Minibinder variants against endoribonuclease YoeB

The target is endoribonuclease YoeB from an unclassified Synechococcus.

Target sequence: MWRLLFTKDAEKDMANLFSVAPSTRKKVLELLQTIQEDPRRPPYKALKGDLKGALSRRVNHKHRLVYEILPEEKLVKMIPALTHYGD

Starting binder: SNYEGMSIPDLVIRTTDPKIKKVFDEIQEVLRRILKALKEGAPPEEVRRLIREATRLYRRLKKIAKKHPELREGIDILKALIEFLREELKKAEQ

All structures and outcomes here are computed predictions, and none has been checked by experiment.

What happens when binder Glu73 goes to Gln and Phe84 to His? The design ranks lower than the start and cannot be placed reliably on the target. In the binder's third helix, Glu73 sits near the like-charged target Glu11, while Phe84 covers target Arg25 and Leu29. Losing that hydrophobic cover may outweigh any relief of repulsion, but the two effects cannot be separated.

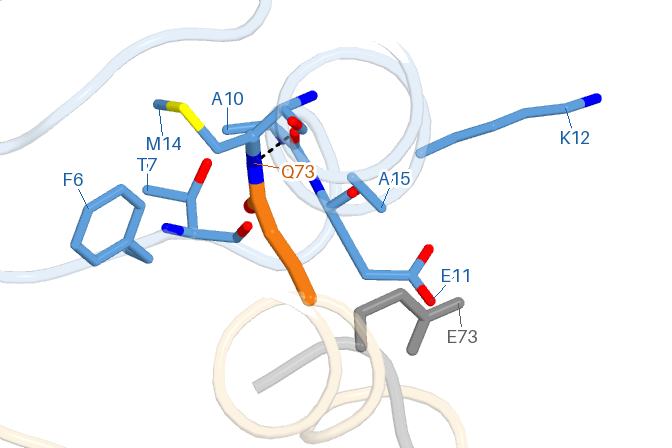
Binder Glu73 to Gln near target Glu11 and Lys12, with the old side chain gray, the new one orange and target residues blue. In every panel, a dashed line is a polar contact in that particular model; the text counts only contacts that most of the models share.

How does Met6 to Leu, in the binder's opening loop, compare with the start? It is predicted to be harmless but no better, and is not kept. Leucine retains the contact with target Lys26 and adds Leu29 and Glu30, a gain perhaps offset by binder Ser7 losing its backbone hydrogen bond to target Gln33.

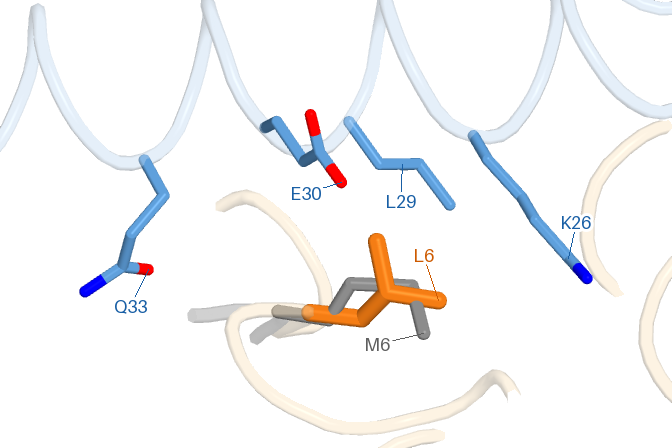
Binder Met6 to Leu beside target Lys26, Leu29 and Glu30.

What does Pro9 to Ala do in the same loop? It is predicted to weaken binding. Proline rests against target Leu29 and Leu32, and the variant has no dependable pose. The ring probably supplies both nonpolar contact and stiffness just ahead of the binder's strand.

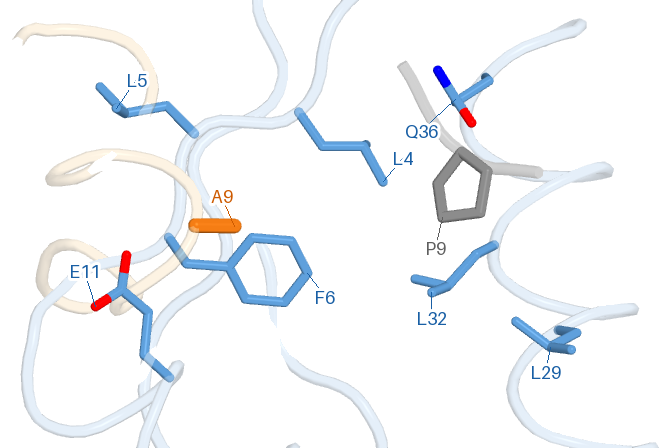
Binder Pro9 to Ala, overlaid on the earlier pose, near target Leu29 and Leu32.

Where does Val12 to Trp, in that strand, rank? It falls below the start. Valine touches target Arg3 and Leu5 while its backbone pairs with target Leu4. With tryptophan the placement becomes uncertain, which suggests that the large ring crowds the paired strands.

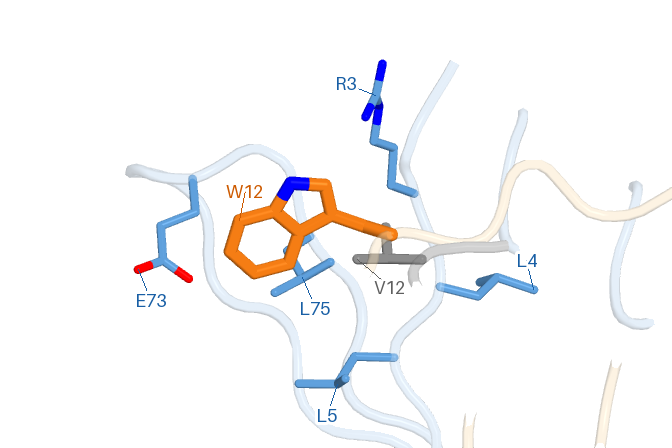
Binder Val12 to Trp with target Arg3, Leu4 and Leu5.

What follows from Asp76 to Ser together with Ala80 to Leu in the binder's third helix? The design ranks far higher and becomes the running best. Alanine reaches only target Phe18, whereas leucine spans Met14, Ala15 and Phe18. Binder position 76 goes from grazing target Ala15 to grazing Glu11, and several loop and strand contacts shift. Filling a hydrophobic patch is a plausible explanation, although neither mutation is tested alone.

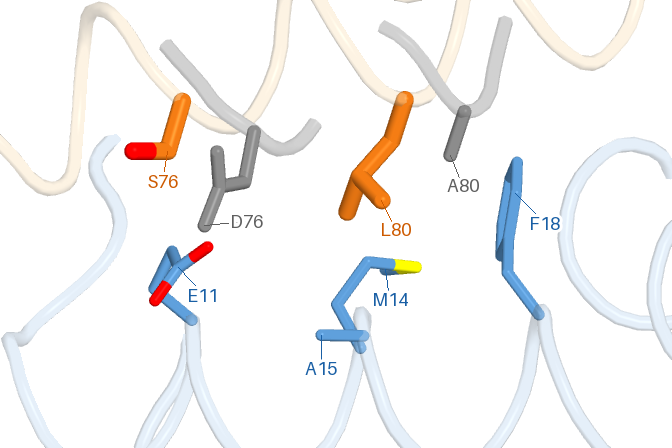
Binder Ala80 to Leu and Asp76 to Ser facing target Glu11, Met14, Ala15 and Phe18.

How does this design respond to Ser7 to His in the opening loop? The mutation is predicted to be harmful. Histidine hydrogen-bonds to target Gln33, as serine does in the running best, and also leans against it, so the contacts do not explain the drop.

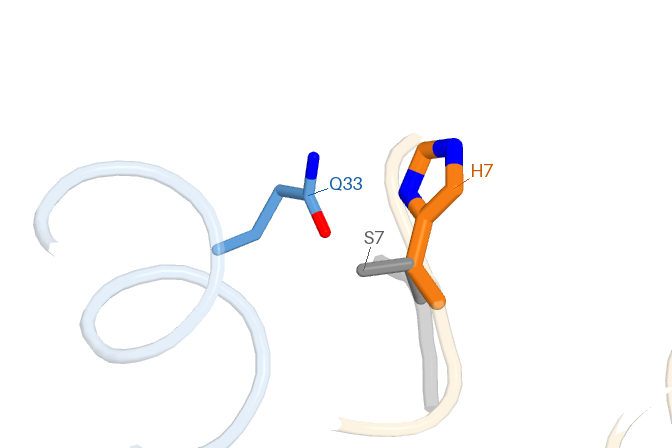
Binder Ser7 to His beside target Gln33.

What about Ile77 to Met in the binder's third helix? It is predicted to strengthen binding and is carried forward. Both side chains meet target Phe6, Glu11 and Met14. Unbranched, flexible methionine may simply fit that surface more comfortably than isoleucine.

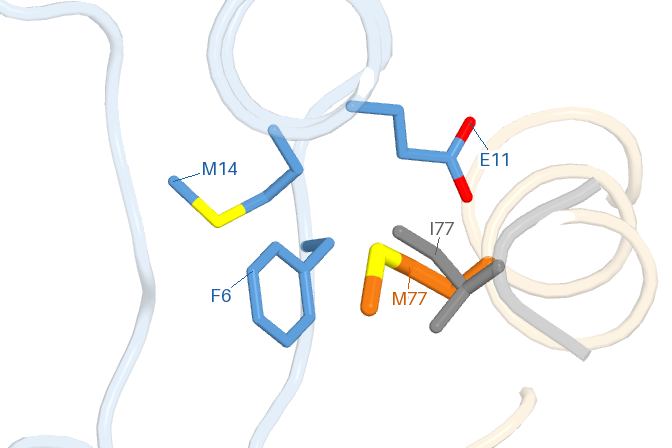
Binder Ile77 to Met among target Phe6, Glu11 and Met14.

How does Leu11 to Trp in the binder's strand fare? It ranks far below the running best. Leucine lies against target Phe6, and the variant yields no trustworthy complex. There is probably too little room here for an indole ring.

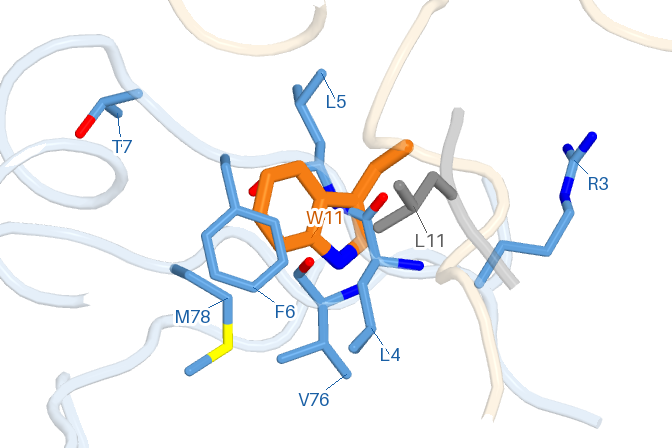
Binder Leu11 to Trp, overlaid on the earlier pose, near target Leu4 and Phe6.

What if binder Val12 goes to Gln? Binding is predicted to be much weaker. Glutamine keeps the backbone pairing with target Leu4 and the contact with Arg3, adding a hydrogen bond to Arg3 and a contact with Leu75. However, binder Arg14 leaves target Leu5, and binder Lys21 approaches the like-charged target Arg3. Since tryptophan also ranks lower, this position may prefer a compact strand-former such as valine.

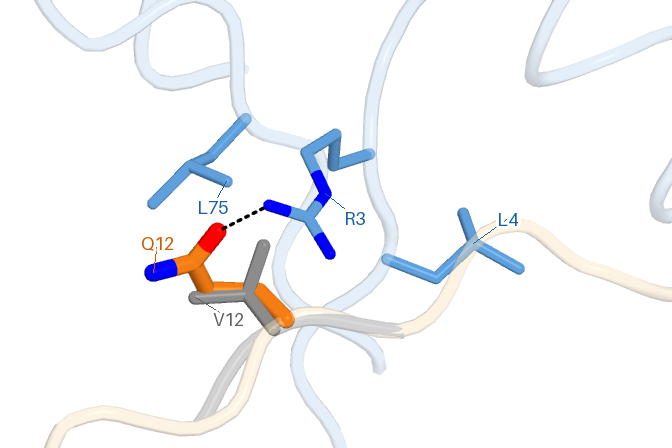
Binder Val12 to Gln with target Arg3, Leu4 and Leu75.

What comes of combining binder Arg14 to Lys, just past the strand, with Ser76 to Asn? The pair ranks much lower. Lysine preserves the contact with target Leu5 and the salt bridge to target Glu73, and asparagine meets target Glu11 more fully than serine does. These contacts reveal no clear cause, and either mutation could be responsible.

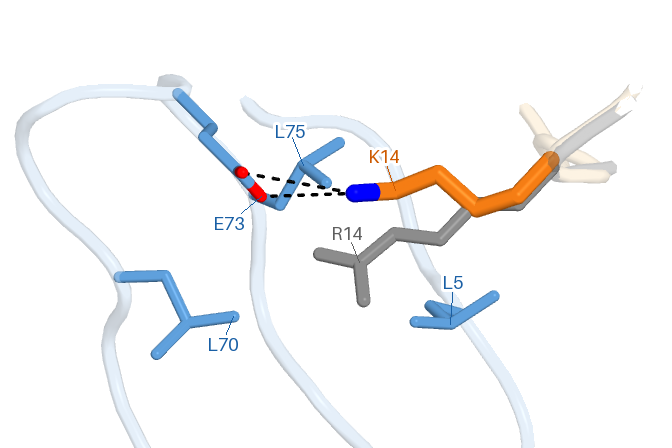
Binder Arg14 to Lys near target Leu5 and Glu73.

How does Met6 to Leu do now that the binder carries Ser76, Met77 and Leu80? It is predicted to be helpful and joins the running best. Methionine touches target Lys26 and Leu29, while leucine touches only Leu29, and binder Ser76 gains a backbone hydrogen bond to target Glu11. The same mutation is neutral in the starting design, so its value seems to depend on the rest of the interface.

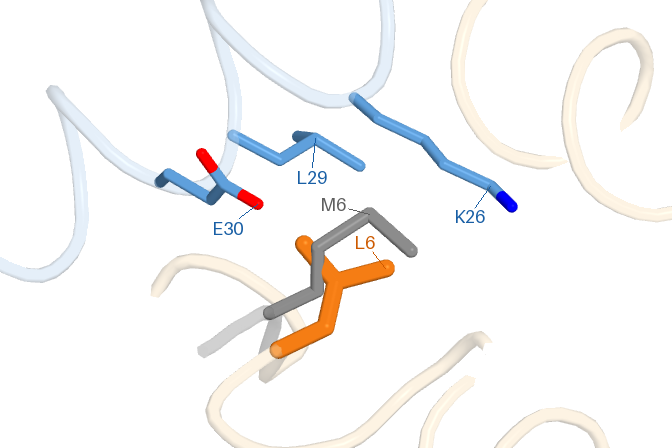
Binder Met6 to Leu with target Lys26, Leu29 and Glu30.

And if that Leu6 goes to Pro? The design ranks lower. Proline reaches target Lys26 and Glu30 as well as Leu29, but binder Ser7 and Ser76 lose their hydrogen bonds to the target, and binder Pro9 slips off target Leu29. A constrained backbone may reshape the loop at its neighbours' expense.

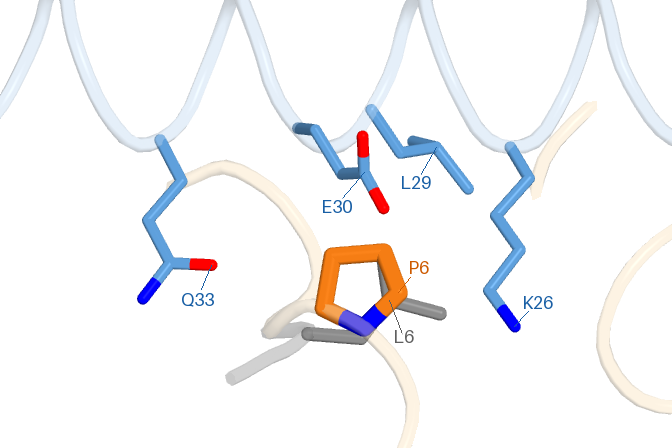
Binder Leu6 to Pro near target Lys26, Leu29, Glu30 and Gln33.

What is the effect of binder Arg14 to Met? It is predicted to be very harmful. Methionine still touches target Leu5 but has no charge to pair with target Glu73. The missing salt bridge probably contributes, as may the lost backbone hydrogen bonds from binder Gly74 and Ser76 to target Glu11.

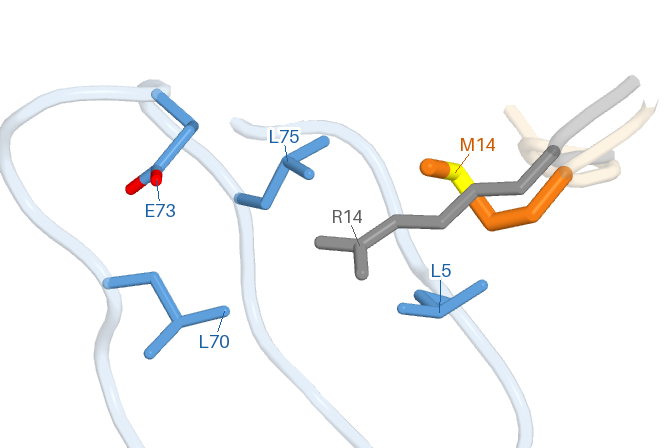
Binder Arg14 to Met beside target Leu5 and Glu73.

How does binder Pro9 to Ala fare alongside Arg33 to Lys, in the binder's first helix? The pair is predicted to weaken binding greatly, and no reliable complex emerges. Proline lies against target Leu29 and Leu32, whereas binder Arg33 has no lasting contact with the target. Since Pro9 to Ala alone also lowers the starting design's rank, it is the likelier cause, though the lysine may contribute.

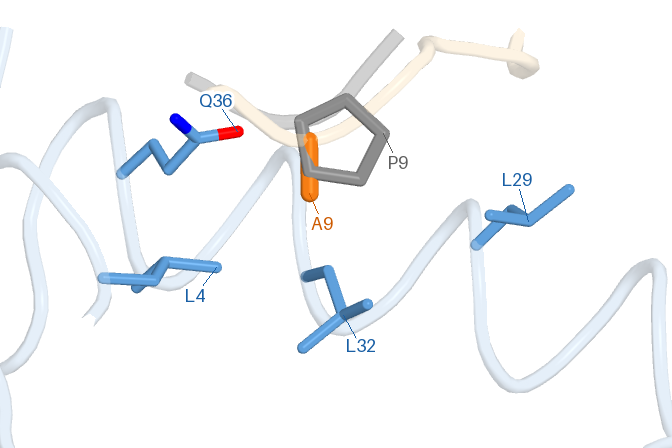
Binder Pro9 to Ala near target Leu4, Leu29, Leu32 and Gln36.

Where do binder Tyr3 to Gln, in the opening loop, and Glu73 to His rank together? They land far below the running best. Glutamine gives up tyrosine's contact with target Lys26. Histidine keeps the contact with target Lys8 and adds Thr7 and a hydrogen bond to Glu11, but binder Gly74 and Ser76 lose their backbone bonds to that glutamate. The cost could arise at either site.

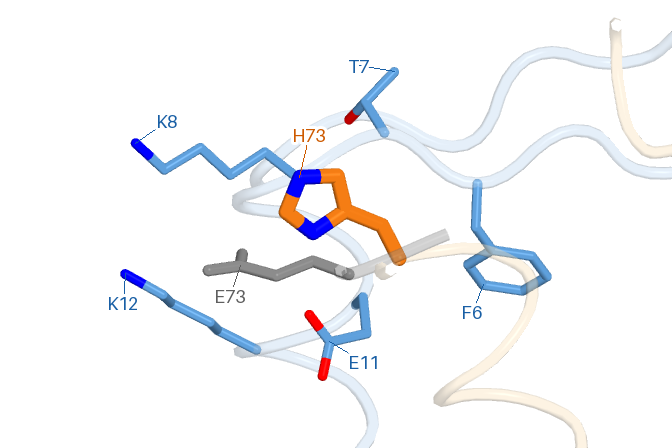
Binder Glu73 to His beside target Thr7, Lys8 and Glu11.

What does binder Ser76 to Lys do? It ranks much lower. Lysine still touches target Glu11 but forms no salt bridge despite its opposite charge, and the backbone hydrogen bonds from binder positions 74 and 76 to that glutamate disappear. A small side chain may be what lets target Glu11 reach the backbone of this helix.

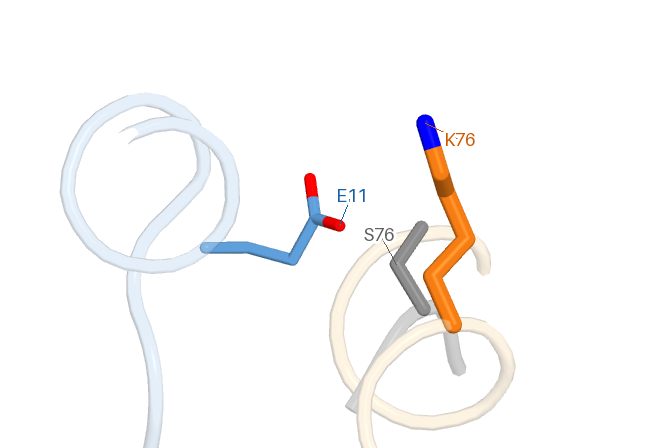
Binder Ser76 to Lys beside target Glu11.

Further along the binder's third helix, how does Glu87 to Leu compare? The mutation is predicted to be very harmful. Glutamate only brushes target Arg25 in the running best, and leucine makes no consistent contact. So small a change in contact hardly explains the drop, but the glutamate forms a salt bridge with that arginine in the starting design, so its charge may still matter.

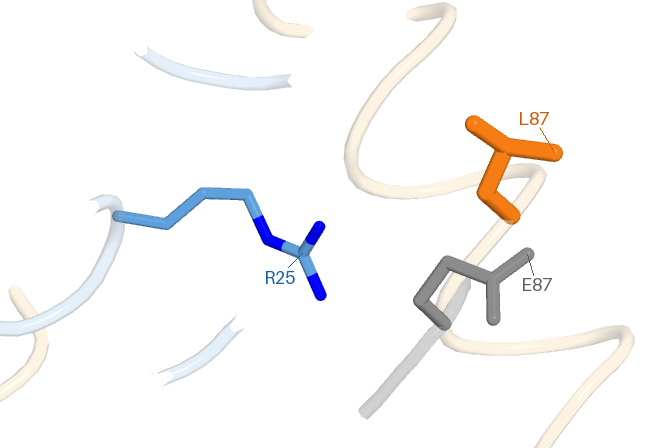
Binder Glu87 to Leu near target Arg25.

What results from binder Met77 to Glu? Predicted binding is far weaker, and the binder's position on the target becomes uncertain. Methionine nestles against target Phe6 and Met14. Isoleucine also sits against these nonpolar residues, whereas glutamate would probably pay heavily for burying its charge there, close to target Glu11.

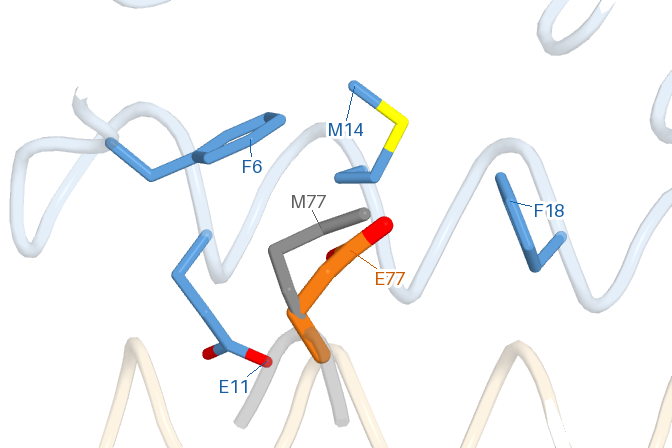
Binder Met77 to Glu among target Phe6, Glu11, Met14 and Phe18.

The best design overall ranks far higher than the start and carries Met6 to Leu, Asp76 to Ser, Ile77 to Met and Ala80 to Leu.

Final binder: SNYEGLSIPDLVIRTTDPKIKKVFDEIQEVLRRILKALKEGAPPEEVRRLIREATRLYRRLKKIAKKHPELREGISMLKLLIEFLREELKKAEQ

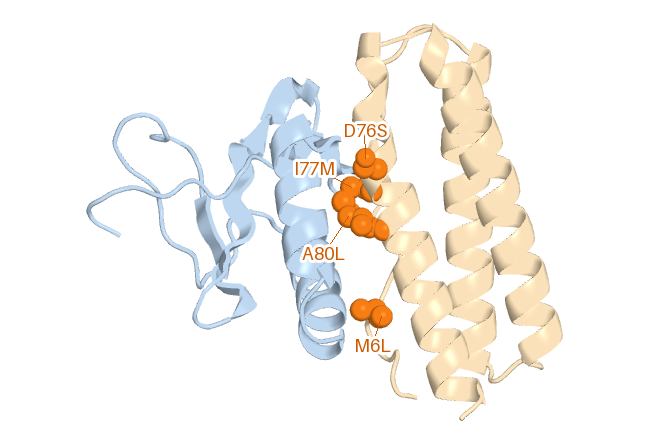
The final complex, with the target pale blue, the binder pale orange and the side chains that differ from the start as orange spheres.

Against this target, the predictions favor a binder helix with a nonpolar face: Met77 on target Phe6 and Met14, Leu80 across target Met14, Ala15 and Phe18, and Phe84 over target Arg25, Lys26 and Leu29. At the edges of that face, they favor a small Ser76, with the nearby backbone free to hydrogen-bond to target Glu11, and an acidic Glu87 near target Arg25. The side chains at binder positions 80 and 84 are changed only in combination, so their separate worth is less certain.

They also favor a binder strand that pairs with target Leu4, carries moderately sized nonpolar side chains at Leu11 and Val12, and leads into a positively charged Arg14 facing target Glu73. In the binder's opening loop, Leu6 and Pro9 cover target Leu29 while Ser7 hydrogen-bonds to target Gln33. The predictions argue against tryptophan in the binder's strand, glutamine at position 12, an acid at 77, a long side chain at 76, removing the charge at 14 or 87, and adding a proline at 6 or losing the one at 9.